Interviewer: The target is a DUF4286 domain-containing protein from Nocardiaceae.

Its sequence is: MDGMSLYIVQTNAVEGRDDEFNEWYDSTHVPDVLSIDGFESAQRFKRSTALDQPDVPTPPYEYSVLYEVSGDPVAAIDRLRAAVVGGRIELTDAMVPGSGSLLLTSLGSKVLASNRGD

The starting minibinder is: SEEFKKRLKRIFKPFSPEDTEKILKAYGNGNLEEAKRLVFEGLDDPKDAEKLIKEFLKAASDFFNQYQ

Predicted complex (target, then binder):
């Protein structure tokens, strides 16, 4: 398939355990997920409060990871589920249960900015 | 998770811990058909095997959806 799918996973760290959660995610979890056929890249993000508004509920998740997935994304996610359930990929108890996720399919090629004023 | 482990223990009650581990390992390595074969081989009634597989896959999906 020309475009990749994007699999977004959103999580929270257990209160007071962010350093442990982030160290695990960066050094263990991302490599584990990328070892699963179909997962091609990962980039982690932390929610910014810069756009929060007083009368708008804040989003529920502090951390996100964006995985680019090649081929059939449902098959890749099935392989990831099997690895986690089967114990080959271990999860941290520093992560709060009840993560969110979103699977997005490509509508076209990535478009990059042209020259923005040399 | 303790709740997931308890749920699996209930689902795999007809199997020894050793045979349960073999089935889970096959599943975890991406070999769903081998995992199914082991369940069918270990139970007399094919309907019981199908029920177990359905319950296991539901439990796996529920667990994964909590911790993706």
């Amino acid at each position: 398939m020309d475009g990749m799918s994007l699999y977004i996973v959103q999580t929270n760290a257990v209160e007071g355990r962010d350093d442990e959660f982030n160290e695990w995610y960066d050094s263990t979890h991302v490599p584990d997920v990328l070892s699963i056929d179909g997962f091609e890249s990962a980039q982690r993000f932390k929610r910014s409060t810069a756009l929060d508004q007083p009368d708008v509920p804040t989003p529920p998740y502090e951390y996100s990871v964006l995985y680019e997935v090649s081929g059939d994304p449902v098959a890749a996610i099935d392989r990831l589920r099997a690895a986690v359930v089967g114990g080959r990929i271990e999860l941290t108890d520093a992560m709060v249960p009840g993560s969110g996720s979103l699977l997005l399919t490509s509508l076209g090629s990535k478009v990059l900015a042209s020259n923005r004023g040399d | 998770s303790e709740e997931f482990k308890k749920r699996l223990k209930r689902i795999f009650k007809p199997f020894s811990p050793e045979d349960t581990e073999k089935i889970l390992k096959a599943y975890g390595n991406g070999n769903l058909e081998e995992a199914k074969r082991l369940v069918f081989e270990g139970l007399d009634d094919p309907k019981d095997a199908e029920k177990l597989i359905k319950e296991f896959l539901k439990a796996a999906s529920d667990f994964f959806n909590q911790y993706q």

Designer: Every structure and every effect on binding here is a computer prediction, not a measurement.

Interviewer: The first step swaps the binder's glutamine 68 to tyrosine. What happens?

Designer: It ranks far better and becomes the reference, the design that subsequent swaps build on. Gln68 hydrogen-bonds to the target's Tyr7, Ser99 and Ser101. Tyr68 holds those partners through backbone hydrogen bonds, adds a hydrogen bond to His29, and rests against Val9, Leu80 and Val84. The ring probably fills a hydrophobic pocket while its hydroxyl finds a polar partner.

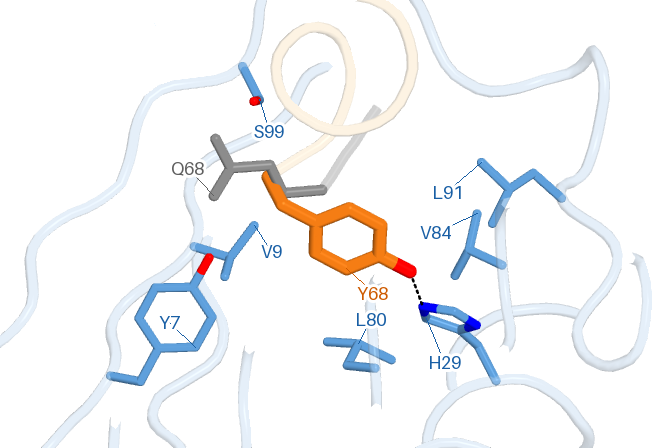
Glutamine 68 to tyrosine, with the old side chain gray, the new one orange, and target residues including Val9, His29 and Leu80 blue. Dashes in these pictures mark polar contacts in a single prediction; the text counts only contacts that most of the models share.

Interviewer: What about tyrosine 27 to tryptophan together with tyrosine 68 to aspartate?

Designer: That pair ranks far worse, and the binder cannot be placed reliably. In the reference, Tyr27 lies against the target's Ala82 and Val85. Tryptophan may crowd them, and aspartate would bring a charge into the pocket Tyr68 fills, but this step cannot separate the effects.

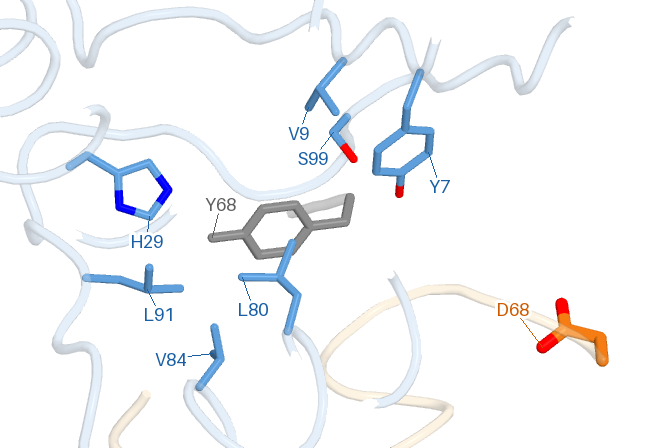
Tyrosine 68 to aspartate, laid onto the earlier pose, with target Val9, His29 and Leu80.

Interviewer: And tyrosine 68 to valine, alone?

Designer: It also ranks far worse, with no dependable binding arrangement. Valine is hydrophobic, but it is short and has no hydroxyl for the target's His29. Greasiness alone appears insufficient here.

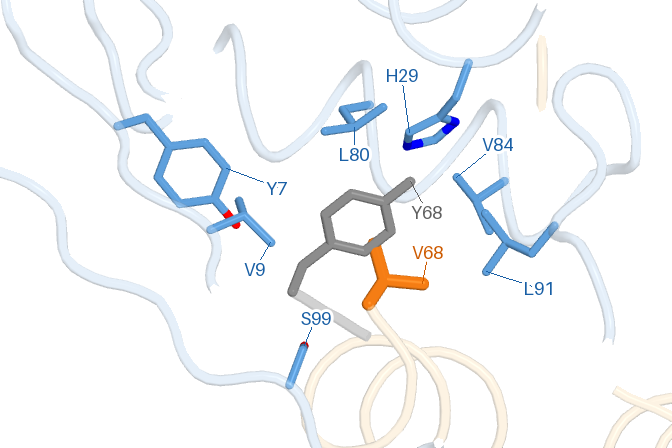
Tyrosine 68 to valine, with target Val9, His29, Leu80 and Val84.

Interviewer: How does phenylalanine 64 to glutamate fare?

Designer: Far worse than the reference. The binder's Phe64 sits in helix 4 against the target's Ile77, Leu80 and Arg81. The variant's placement is uncertain, but a carboxylate presumably suits that largely nonpolar patch poorly, even with an arginine nearby.

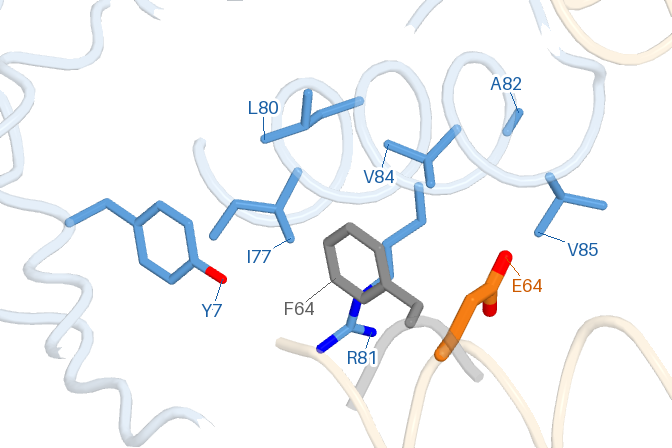
Phenylalanine 64 to glutamate, with target Ile77, Leu80 and Arg81.

Interviewer: In the same helix, what does phenylalanine 56 to alanine do?

Designer: The design ranks far worse and has no trustworthy predicted complex. Phe56 leans on the target's Val85, and cutting it back to a methyl group probably removes that hydrophobic cover. It might also loosen the binder's own fold.

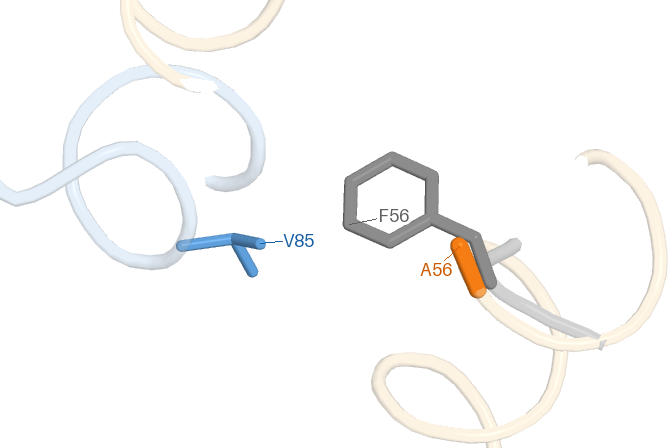
Phenylalanine 56 to alanine, laid onto the earlier pose, with target Val85.

Interviewer: What about alanine 60 to valine?

Designer: This too ranks far worse, leaving the binder's position in doubt. Ala60, a helical turn from Phe56, also meets the target's Val85. The fit is probably too close for a branched side chain.

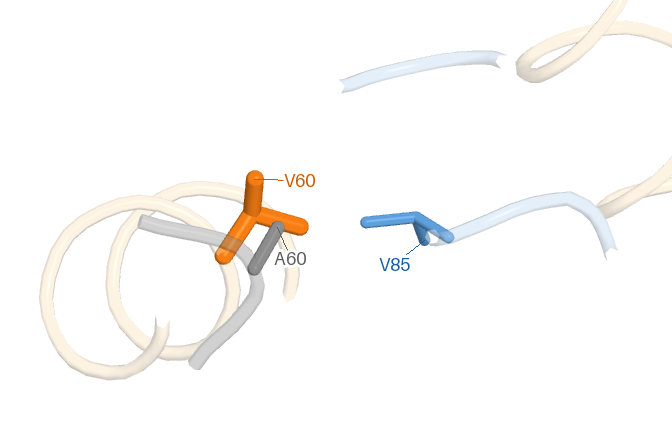
Alanine 60 to valine, with target Val85.

Interviewer: And glycine 28 to leucine, in helix 2?

Designer: Again the ranking is far worse. Gly28 only grazes the target's Ala82, Ala83, Gly86 and Arg88. No reliable arrangement emerges with leucine, but I infer that having no side chain here lets the helices approach closely.

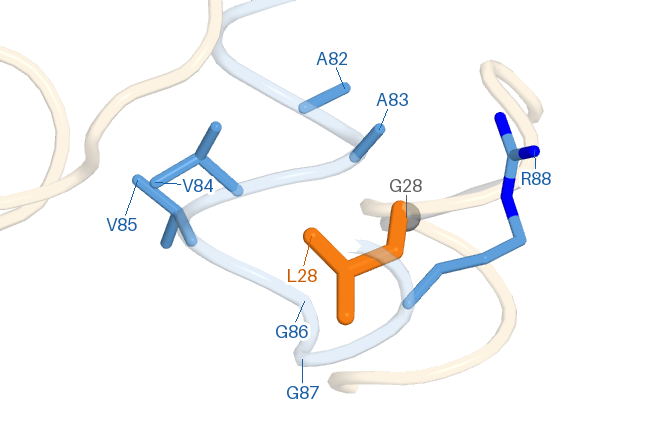
Glycine 28 to leucine, laid onto the earlier pose, with target Ala82, Ala83, Gly86 and Arg88.

Interviewer: What comes of glutamine 66 to arginine?

Designer: It ranks about the same, so the reference keeps glutamine. At this end of helix 4, either residue touches the target's Pro97 and bonds backbone to backbone with Gly98 and Ser99. Main-chain bonds can survive a change of side chain, which likely explains the tolerance.

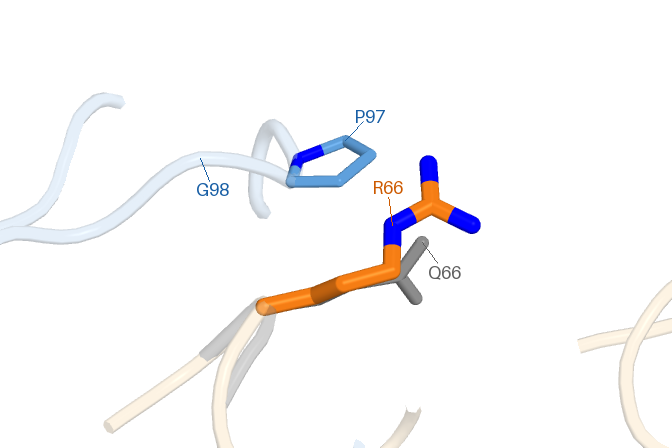
Glutamine 66 to arginine, with target Pro97 and Gly98.

Interviewer: How about glycine 30 to tyrosine?

Designer: That ranks better and becomes the reference. Gly30, in the loop after helix 2, makes no lasting contact, whereas Tyr30 lies across the target's Asp78, Arg79 and Ala82. The broad ring seems to extend the interface along the target's helix.

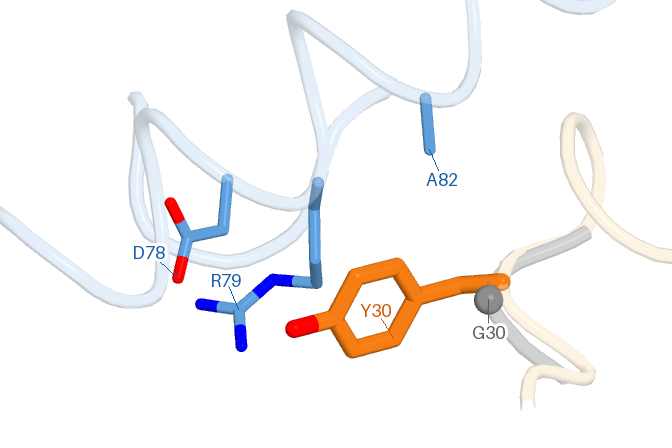
Glycine 30 to tyrosine, with target Asp78, Arg79 and Ala82.

Interviewer: The next step combines asparagine 29 to aspartate with lysine 58 to glutamate. How does it rank?

Designer: Better, and both swaps enter the reference. Binder residue 29 brushes the target's Arg88 before and after, while residue 58, in helix 4, has no consistent partner there. The binder's Phe4 also loses its contact with target Val85. These contacts don't explain the gain. Added negative charge might complement the target's arginines, but neither swap can take the credit alone.

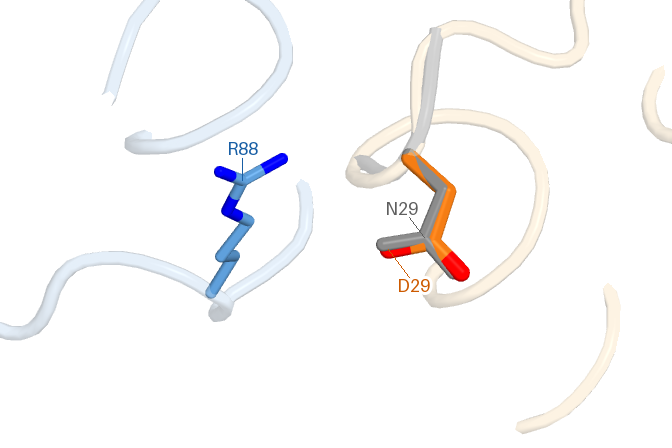
Asparagine 29 to aspartate, with target Arg88.

Interviewer: What does leucine 57 to glutamate do?

Designer: The ranking is essentially unchanged, and the swap is not kept. Neither side chain engages the target from this helix 4 position. The binder's Gln66 and Tyr68 lose some backbone hydrogen bonding to target Ser99, apparently at little cost.

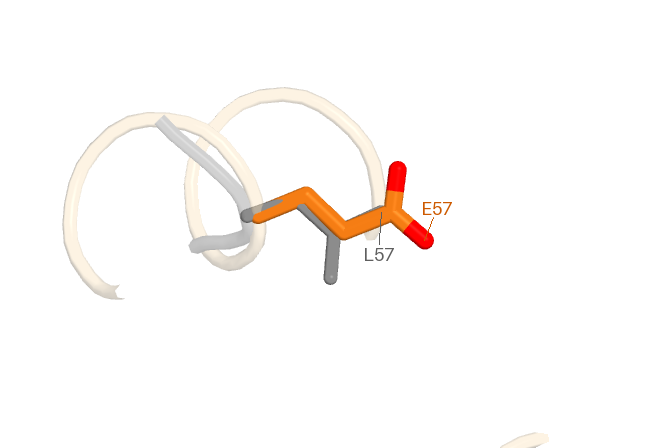
Leucine 57 to glutamate, with no target residue close enough to draw.

Interviewer: And lysine 36 to glutamate, in helix 3?

Designer: It ranks about level, so the reference stands. Neither residue holds a contact with the target, though the binder's Phe4 returns to target Val85. Extra negative charge evidently doesn't help everywhere.

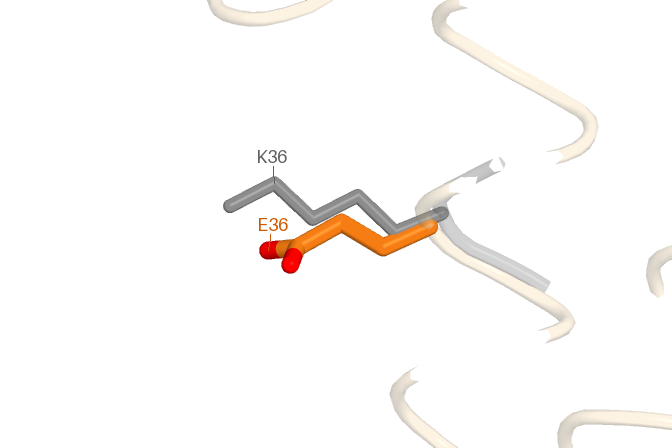
Lysine 36 to glutamate, with no target residue near enough to show.

Interviewer: What happens with tyrosine 30 to aspartate?

Designer: It ranks far worse. Asp30 still touches the target's Arg79 but loses Asp78 and Ala82, and renewed contact between binder Phe4 and target Val85 doesn't compensate. The smaller side chain covers less surface, and the target's Asp78 may repel it.

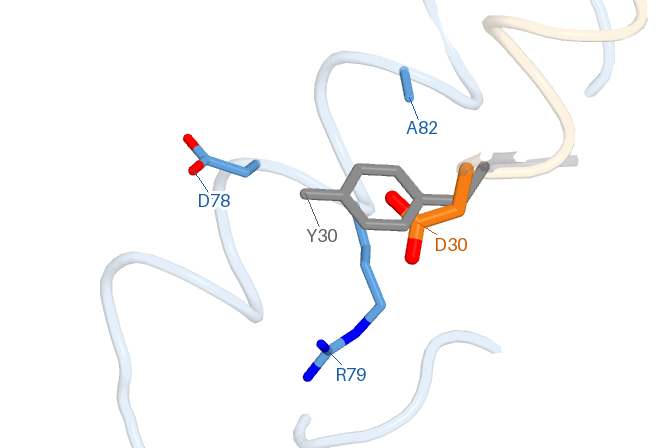
Tyrosine 30 to aspartate, with target Asp78, Arg79 and Ala82.

Interviewer: How about glycine 28 to methionine plus phenylalanine 56 to aspartate?

Designer: Together they rank far worse, with no convincing placement on the target. Methionine adds bulk where glycine skims the target's helix, and aspartate puts a charge where a ring covered target Val85. Either could be responsible, since both positions were sensitive in earlier steps.

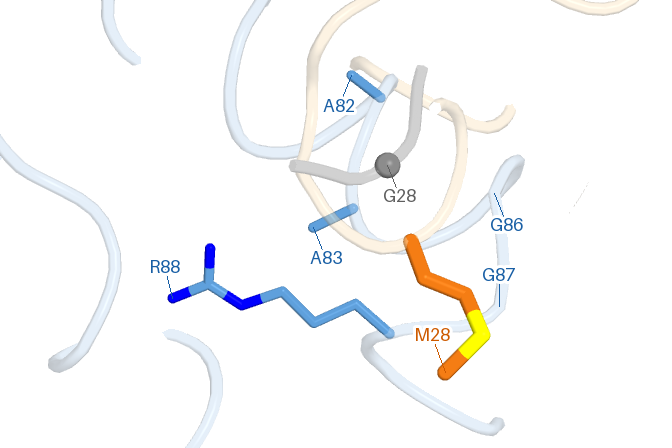
Glycine 28 to methionine, laid onto the earlier pose, with target Ala82, Ala83, Gly86 and Arg88.

Interviewer: What about phenylalanine 64 to leucine?

Designer: Leucine ranks worse. In the reference, Phe64 reaches the target's Ile77, Leu80, Arg81 and Val84. Leu64 keeps Arg81 and Val84 and picks up Val85, but misses Ile77 and Leu80. The binder's tail also loses some backbone hydrogen bonds to target Tyr7 and Ser99, so the ring may help seat the tail as well as cover its own patch.

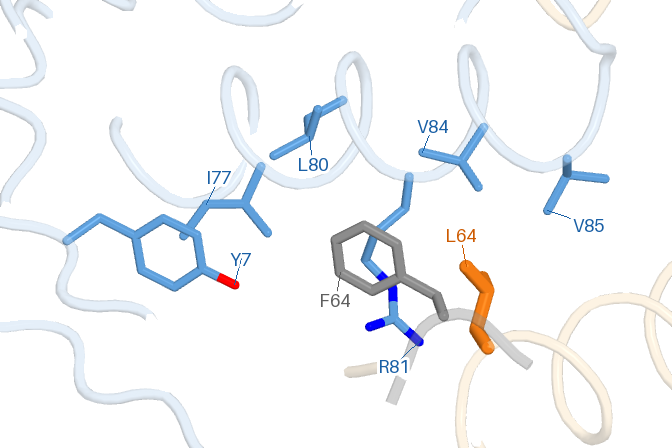
Phenylalanine 64 to leucine, with target Ile77, Leu80, Arg81, Val84 and Val85.

Interviewer: And tyrosine 30 to glycine with tyrosine 68 to glutamine?

Designer: Restoring those starting residues ranks far worse. Gly30 gives up the contacts with the target's helix. Gln68 bonds to target Ser99 and Ser101 but loses Tyr7, His29 and the hydrophobic pocket. Binder Phe4 regains target Val85 without rescuing the design. This agrees with each tyrosine's earlier, separate gain.

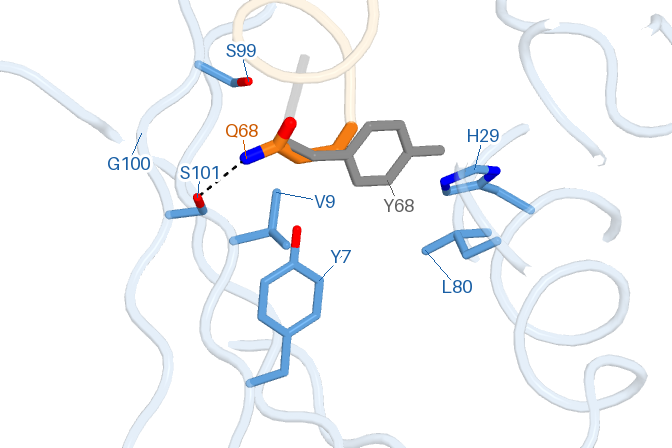
Tyrosine 68 to glutamine, with target Tyr7, His29, Ser99 and Ser101.

Interviewer: What comes of leucine 24 to histidine with tyrosine 30 to asparagine?

Designer: The pair ranks worse and is dropped. Leu24, in helix 2, lightly touches the target's Gly86, a contact His24 lacks. Asn30 keeps target Arg79 and Ala82 but loses Asp78. Elsewhere, binder Phe4 meets target Val85, and binder Asn65 gains a backbone hydrogen bond to target Ser99. Losing the ring plausibly matters, though histidine may contribute.

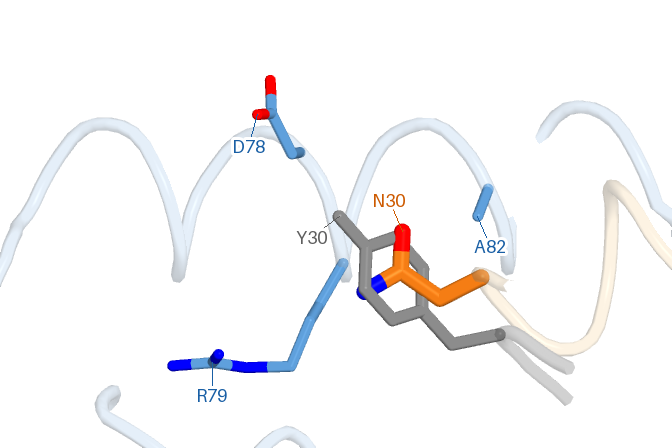
Tyrosine 30 to asparagine, with target Asp78, Arg79 and Ala82.

Interviewer: Which design ranks best overall?

Designer: The one carrying glutamine 68 to tyrosine, glycine 30 to tyrosine, asparagine 29 to aspartate and lysine 58 to glutamate. It ranks far better than the start, and its interface is predicted with confidence.

Its sequence is: SEEFKKRLKRIFKPFSPEDTEKILKAYGDYNLEEAKRLVFEGLDDPKDAEKLIKEFLEAASDFFNQYY

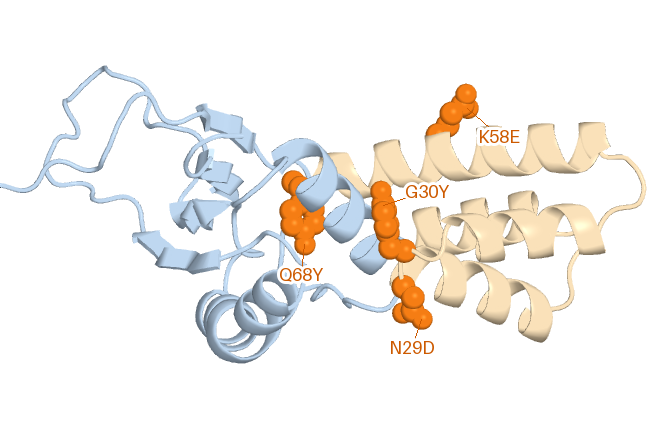
The whole final complex, with the target pale blue, the binder pale orange, and side chains that differ from the start as orange spheres.

Interviewer: So what does this target want from a binder?

Designer: The predictions favor aromatic side chains along the target's helix and in the pocket beside it. Binder position 68 prefers tyrosine, which combines contact with target Val9, Leu80 and Val84 with a hydrogen bond to His29. Position 64 prefers phenylalanine, reaching target Ile77 and Leu80, and position 30 prefers tyrosine, spanning target Asp78, Arg79 and Ala82.

The binder's Tyr27, Phe56 and Ala60 surround target Val85. Its Phe63 and Tyr67 both meet target Leu91, though no swap tests them. Position 66 bonds through its backbone and accepts glutamine or arginine. Acidic residues at 29 and 58 are favored as a pair, for uncertain reasons.

The predictions argue against shrinking the rings at 30, 56, 64 and 68 or replacing them with acids. They also argue against added bulk at 28 and 60, where glycine and alanine appear to let the binder sit close.